# Reading the Strands of CsgC with a Nanobody

How does a binder take hold of a surface made mostly of β-strands? A strand offers backbone groups that make hydrogen bonds only at the right distance and angle, flanked by side chains that may be oily, polar or charged. A partner has to accommodate all of these at once. Our example is the curli assembly protein CsgC from Cupriavidus, and our binder is a nanobody.

Here is the target: MQADINLQAWLESHAGNGMTTIVAYVSAARETDLQYDIRLRNSGQGSSSAVAQSGMVHVGQNQPSQVSTMTVTPVRGGKCEVGLTLREGNAVVGQYTLDCSAK

And here is the starting nanobody: QVQLVESGGGLVQAGGSLRLSCAASGSTSSINNMGWYRQAPGKQRELVAAINGIGSKIYADSVKGRFTISRGNAKNTVYLQMNSLSVEDTAVYYCAAAYAGPNRIFLAPNQYSYWGQGTQVTVSS

A model of the two together, with the target as the first chain:
Amino acid sequence: MQADINLQAWLESHAGNGMTTIVAYVSAARETDLQYDIRLRNSGQGSSSAVAQSGMVHVGQNQPSQVSTMTVTPVRGGKCEVGLTLREGNAVVGQYTLDCSAK
Amino acid sequence: QVQLVESGGGLVQAGGSLRLSCAASGSTSSINNMGWYRQAPGKQRELVAAINGIGSKIYADSVKGRFTISRGNAKNTVYLQMNSLSVEDTAVYYCAAAYAGPNRIFLAPNQYSYWGQGTQVTVSS
């Protein structure tokens, strides 16, 4: 397909002060608009939290674009996941789950 | 140059488990992101799981909760524990490696510099 956008995607995870900040980035070989859905679930010890963001990101040709930033306080012994879905139009071009659990 | 060698593939019945191993050799200081991708006939190669040098892990939605990626003590070996296998997991599984920024984990196959030759996993019903 012409539209092999040669998607590049990565996550960065930064821990500090008892919190973890997760930033998602994308870039593509051609200029495009991507729909994103990102969600975080953090649970354990009888508690849970969830955050969801969705929207559009404009991706310039070969220029990294920040999709979203999420901050979480990890629960010891618990489960933390960040899911990212990227679409171009109605086509899914990437689906990922990051394990952000403590230790 | 880095060489990656996969092992552990094979035939398994649905509901069963397999553990894949990938050993890196050569200039291993030039890699810190390692991962598993798979390709079924007629499909594009897709992420299964990846891990970076500080231990951050990512999984495809289709395998989360069933598969676990881990890194060996020597850090130039990664494993993929595959539980609750189904016929949809049948594919050639490839090990991949790259160097990335300190807290970064690459998600797309075109970001990886080195690839193994693959090991076949076949799940029968």

Every structure and effect we discuss comes from computation, and none has been measured. Residues are numbered sequentially along each chain, without an antibody numbering scheme. Substitutions are always in the binder, and each candidate is compared with its parent, the best design up to that point.

At the start, the binder's CDR3 loop runs along the target strand from Gln8 to His14. Its CDR2 loop and nearby framework meet a second target strand, around Tyr96 to Asp99.

## Along the paired strands

We begin with Leu107→Gly, which the model says greatly weakens the interface. In the parent, this CDR3 leucine makes a backbone hydrogen bond with target Ala9 and rests against target Ala9, Trp10 and Tyr96. With glycine, no reliable pose emerges. Glycine removes the nonpolar side chain and loosens the backbone, and either could matter.

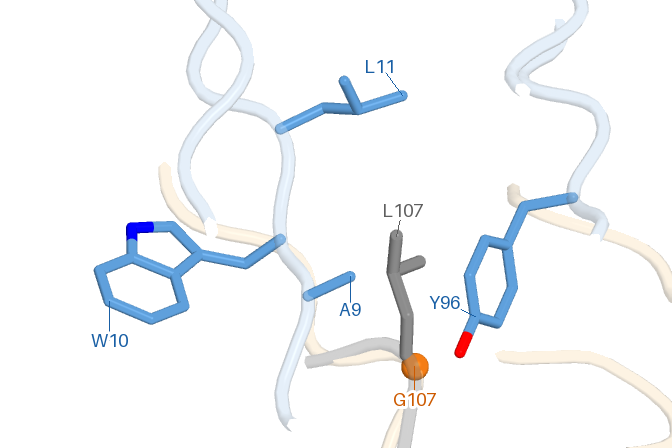
Leu107→Gly is shown with the old side chain in gray, the new residue in orange, and target Ala9, Trp10, Leu11 and Tyr96 in blue. The close-ups each come from a single predicted structure, whose polar contacts are dashed; the description keeps to bonds found in a majority of the models.

The next candidate is Lys57→Trp + Tyr59→Asp, and the computed verdict is strongly destabilizing for binding. These CDR2 positions originally pair, backbone to backbone, with target Asp99 and Thr97, respectively. The candidate cannot be placed with confidence. The new side chains may disturb that pairing, but we cannot divide the blame.

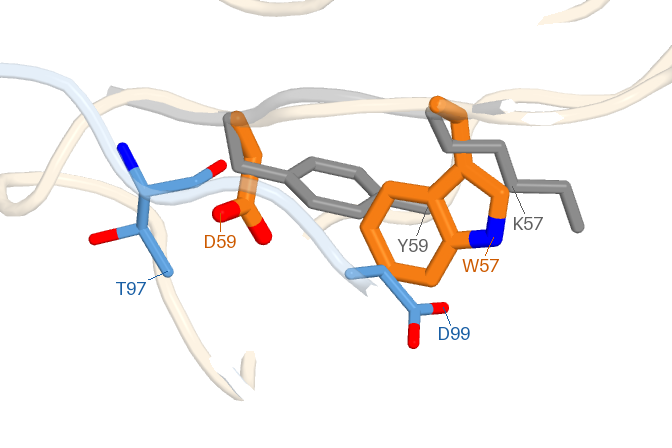
Lys57→Trp + Tyr59→Asp is laid onto the parent's pose beside target Thr97 and Asp99.

The binder with Asn103→Asp should bind about as avidly as its parent. This CDR3 position keeps its backbone bond to target Ser13 and its hydrogen bond to target His14, while losing close packing against both. That packing apparently contributes little.

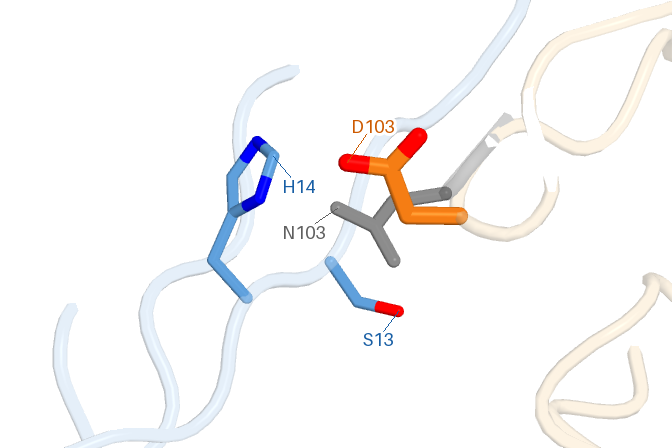
Asn103→Asp appears with target Ser13 and His14.

Applied to the same parent, Tyr59→Arg + Asn103→Ile is predicted to be neutral for binding. Arginine keeps the backbone bond to target Thr97 and adds a salt bridge to target Glu81. Isoleucine gives up asparagine's hydrogen bonds and leans on target Glu12 and His14, while binder Lys64 loses its packing against target Thr97. Gains and losses may cancel, or all may be small.

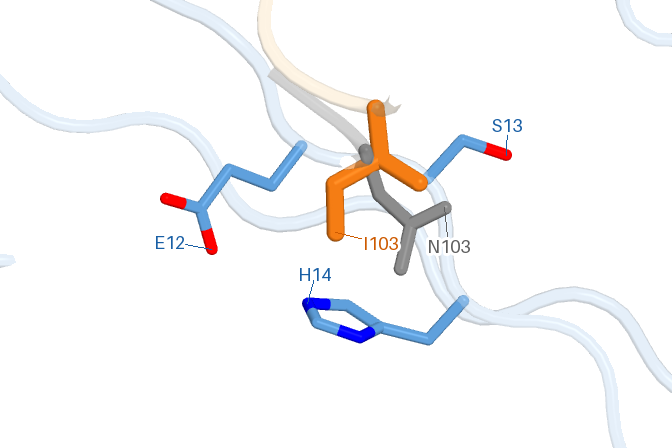
Asn103→Ile is drawn with target Glu12, Ser13 and His14.

## CDR3 around target Ala9

For Leu107→Ile, we note lower predicted affinity. Leucine's contacts with target Ala9, Trp10 and Tyr96 give way to an uncertain pose. The two side chains are isomers, so nonpolar bulk alone seems insufficient. Isoleucine branches right beside the backbone, which may fit this spot poorly.

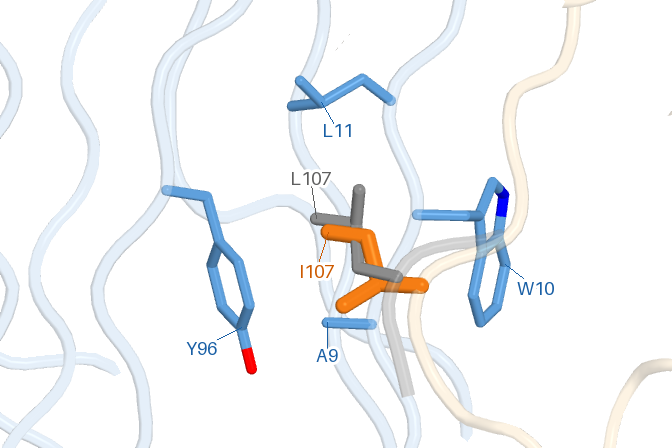
Leu107→Ile sits among target Ala9, Trp10, Leu11 and Tyr96.

With Gln111→Tyr, modelled binding weakens sharply. The parent's glutamine lies against target Gln8 and hydrogen-bonds to the backbone of target Ala9. Tyrosine yields no dependable arrangement, perhaps because a rigid ring cannot put a hydrogen-bonding group where the slender amide does.

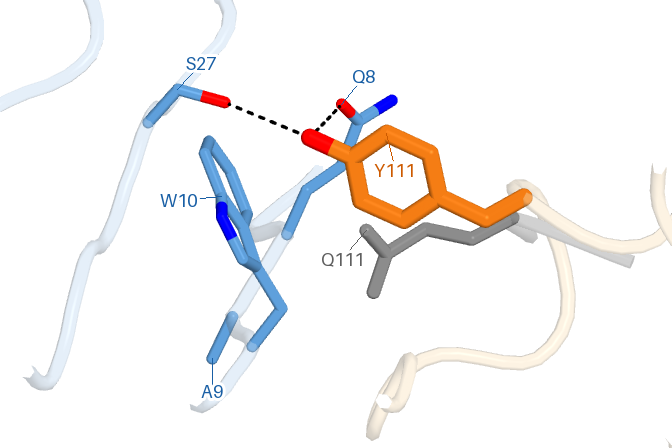
Gln111→Tyr is shown near target Gln8, Ala9, Trp10 and Ser27.

What about Gln111→Glu? The model says this also weakens the interface severely, leaving no trustworthy pose. Glutamate has nearly glutamine's shape, but it is charged and its side chain cannot donate a hydrogen bond. We can infer that the backbone of target Ala9 is best served by a neutral donor.

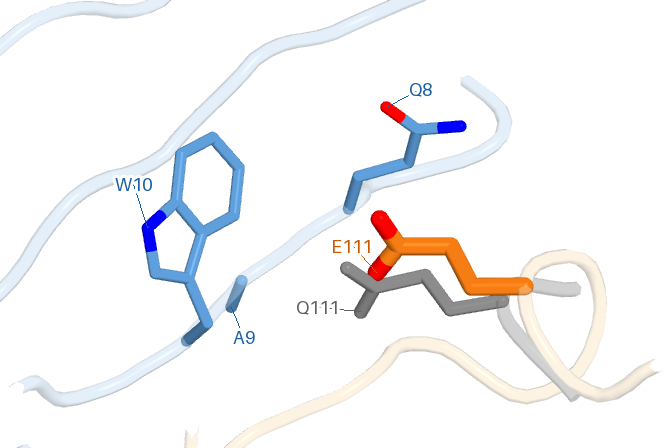
Gln111→Glu is overlaid on the parent's pose with target Gln8, Ala9 and Trp10.

Our next substitution is Phe106→Asn, and the predicted verdict is stabilizing for binding. Both residues only graze target Ala9 and Trp10. Meanwhile, binder Arg104 loses its packing and salt bridge with target Glu12, and binder Ile105 loses its packing with target Leu11. These contacts do not explain the gain. This candidate replaces the starting design as parent.

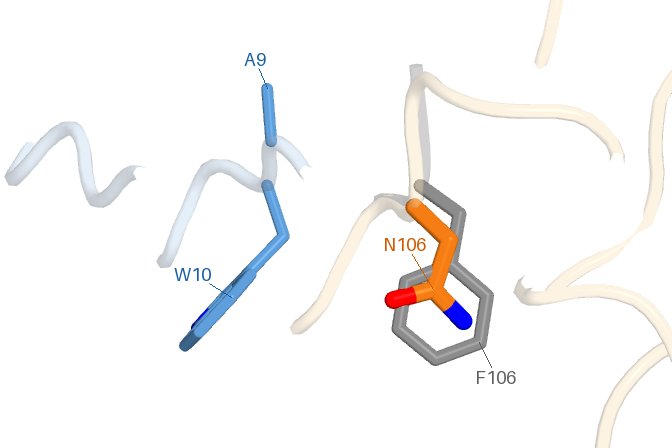
Phe106→Asn appears beside target Ala9 and Trp10.

With Leu107→Phe, the binder should hold the target about as avidly as this new parent. The ring preserves leucine's backbone bond and packing, which in this parent includes target Leu11, and also reaches target Leu84. Binder Ile58, however, loses contact with target Tyr96. There seems to be room for a ring but no net reward, so leucine stays.

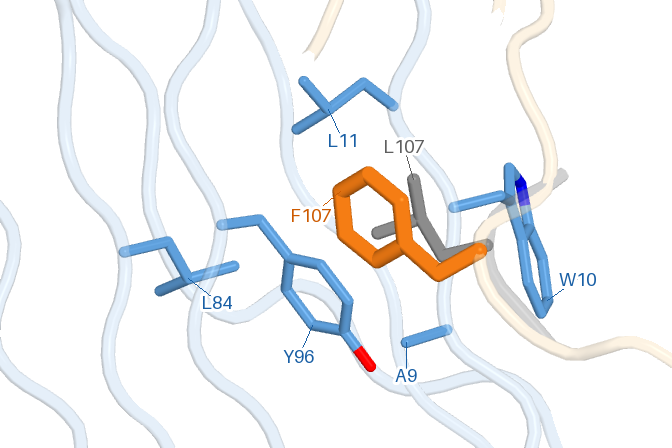
Leu107→Phe is drawn among target Ala9, Trp10, Leu11, Leu84 and Tyr96.

## Along the target from Asn6 to His14

Applied together, Gly101→Pro + Ile105→Met are predicted to benefit binding. Binder position 101 has no persistent target contact before or after, and position 105 keeps its backbone bond to target Leu11. Binder Arg104 regains its salt bridge to target Glu12, while binder Ser56 loses a hydrogen bond to target Ser13 and binder Asn103 stops packing against target His14. Proline might stiffen the loop helpfully, but neither substitution is tested alone. Both are carried forward.

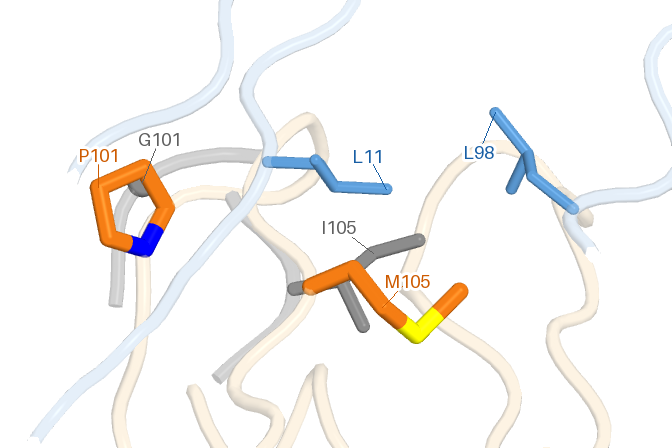
Gly101→Pro + Ile105→Met is shown with target Leu11 and Leu98.

For Lys57→Val + Asn110→Gln, we note a drop in expected affinity. Valine touches target Asp99 but lacks lysine's backbone bond to it. Where asparagine only brushes the target, glutamine meets target Asn6 and hydrogen-bonds to the backbone of target Leu7. Lost strand pairing may outweigh those additions, though the two effects cannot be separated. We keep the parent.

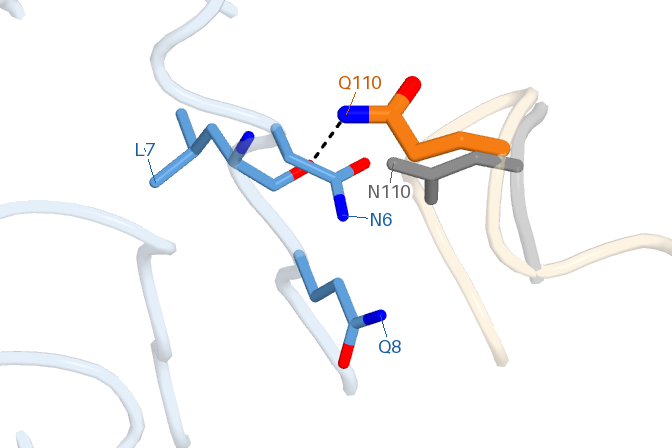
Asn110→Gln lies beside target Asn6, Leu7 and Gln8.

With Ala108→Phe, predicted binding improves greatly. Alanine's methyl group scarcely reaches target Leu7, Gln8 and Ala9, whereas the ring lies against all three, plausibly covering surface that was left open. In the binder's framework, Asp61 also gains a backbone bond with target Gln95, packing against target Tyr96 and a hydrogen bond to the backbone of target Thr97. This candidate becomes the parent.

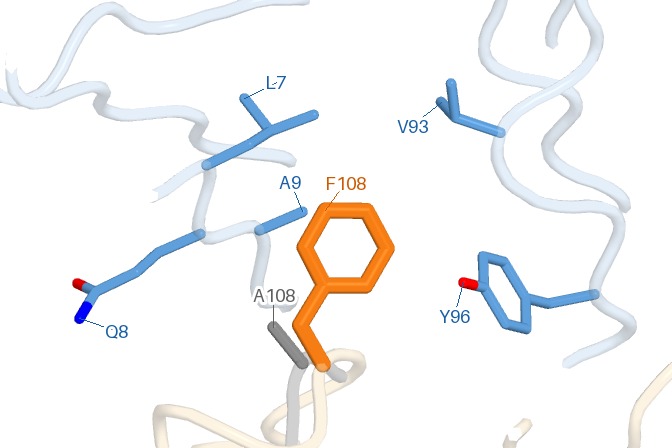
Ala108→Phe is shown with target Leu7, Gln8, Ala9, Val93 and Tyr96.

Now take Gln111→Thr, which the model says weakens the interface. Threonine still touches target Gln8, but the hydrogen bond to target Ala9 disappears, presumably because the hydroxyl cannot reach. Binder Arg104, Phe108 and Asn110 gain packing against target Glu12, Tyr96 and Gln8, respectively, without making up the difference. Glutamine stays.

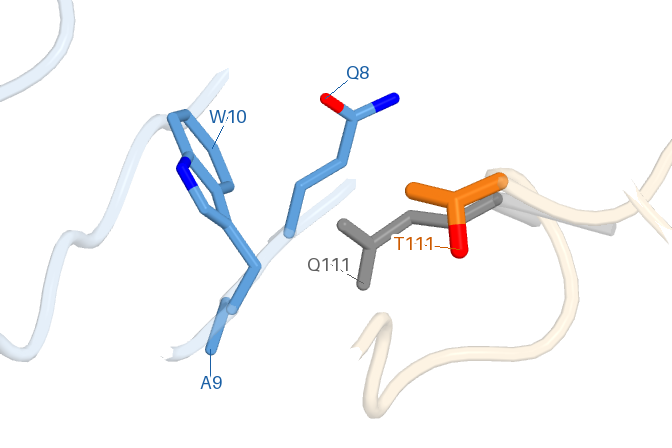
Gln111→Thr appears with target Gln8, Ala9 and Trp10.

For Phe108→Leu, the computed verdict is neutral for binding. Leucine covers the same target residues, Leu7, Gln8 and Ala9. Taken with the alanine comparison, this suggests that the position rewards nonpolar bulk and does not require a ring. The parent keeps phenylalanine.

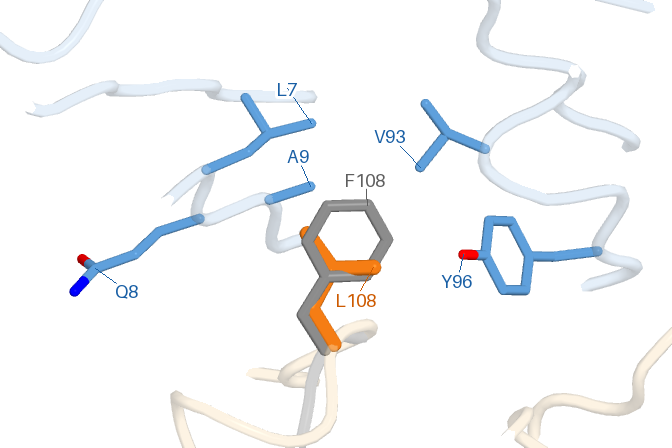
Phe108→Leu is drawn beside target Leu7, Gln8, Ala9, Val93 and Tyr96.

## Across CDR2 and CDR3

The binder with Ile58→His should bind far less avidly than its parent. Isoleucine nestles against target Tyr96 and Leu98, and with histidine the complex has no convincing pose. A flat, polar ring is probably a poor match for that hydrophobic patch.

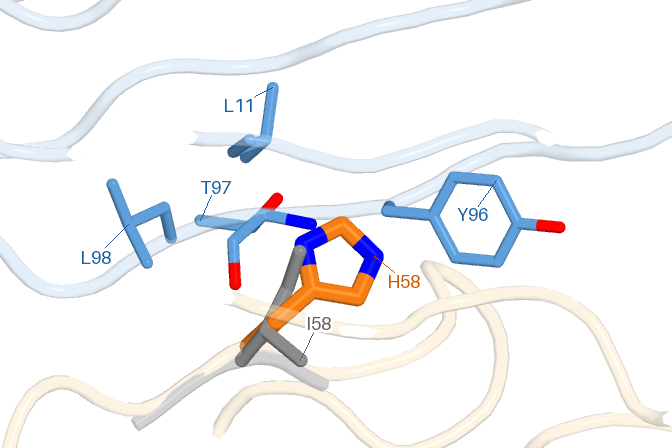
Ile58→His is laid onto the parent's pose with target Leu11, Tyr96, Thr97 and Leu98.

Applied to this binder, Tyr59→His + Asn103→Asp is predicted to make little difference to binding. The backbone pairings with target Thr97 and Ser13 both survive, although asparagine's additional bond to the latter goes. These positions seem to contribute mainly through their backbones. The parent is unchanged.

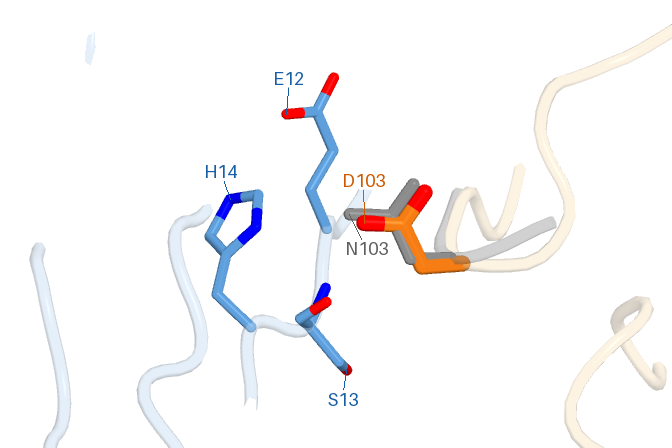
Asn103→Asp is shown near target Glu12, Ser13 and His14.

For Arg104→Leu + Gln111→Asp, we note a steep fall in predicted affinity. In the parent, arginine rests on target Trp10 and glutamine engages target Gln8 and Ala9, but the candidate has no reliable placement. Aspartate is short and lacks a side-chain donor, which fits our reading of binder position 111, though losing arginine may also contribute. Neither substitution is kept.

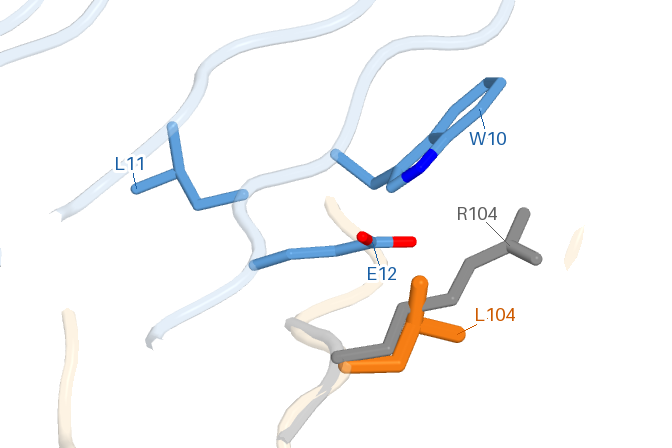
Arg104→Leu is overlaid on the parent's pose beside target Trp10, Leu11 and Glu12.

## The whole interface

The highest-ranked design carries Gly101→Pro + Ile105→Met + Phe106→Asn + Ala108→Phe. Its interface is modelled with confidence, and it is predicted to bind far better than the starting nanobody.

Its sequence is: QVQLVESGGGLVQAGGSLRLSCAASGSTSSINNMGWYRQAPGKQRELVAAINGIGSKIYADSVKGRFTISRGNAKNTVYLQMNSLSVEDTAVYYCAAAYAPPNRMNLFPNQYSYWGQGTQVTVSS

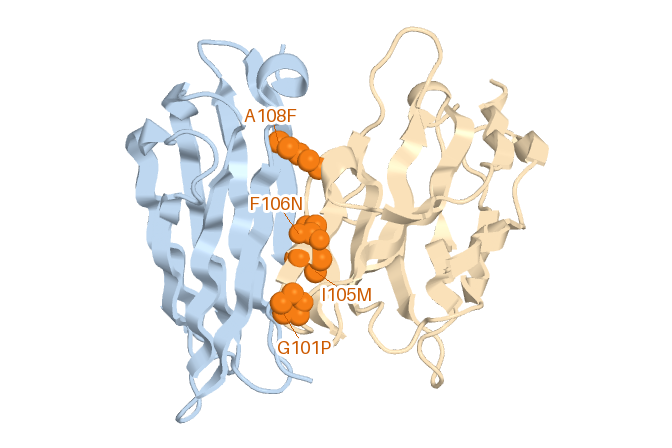
The final complex shows the target in pale blue and the binder in pale orange, with side chains that differ from the start as orange spheres.

So what does this target want? The predictions favor backbone pairing along two strands: binder positions 103, 105 and 107 with target Ser13, Leu11 and Ala9, and binder positions 57, 59 and 61 with target Asp99, Thr97 and Gln95.

Around that pairing, they favor nonpolar side chains on the binder: isoleucine at 58, and leucine or phenylalanine at both 107 and 108. At 111 they favor glutamine, apparently for its reach and its neutral hydrogen-bond donor. They also prefer asparagine at 106 and the combination of proline at 101 with methionine at 105, for reasons the contacts leave unclear. Binder positions 59 and 103 accept several side chains.

What the predictions discourage in the binder is glycine or isoleucine at 107, a side chain as small as alanine at 108, histidine at 58, and acidic, short or aromatic replacements at 111. Both pairs that replace binder Lys57 also fare poorly, so keeping that lysine and its backbone bond to the target is the cautious choice.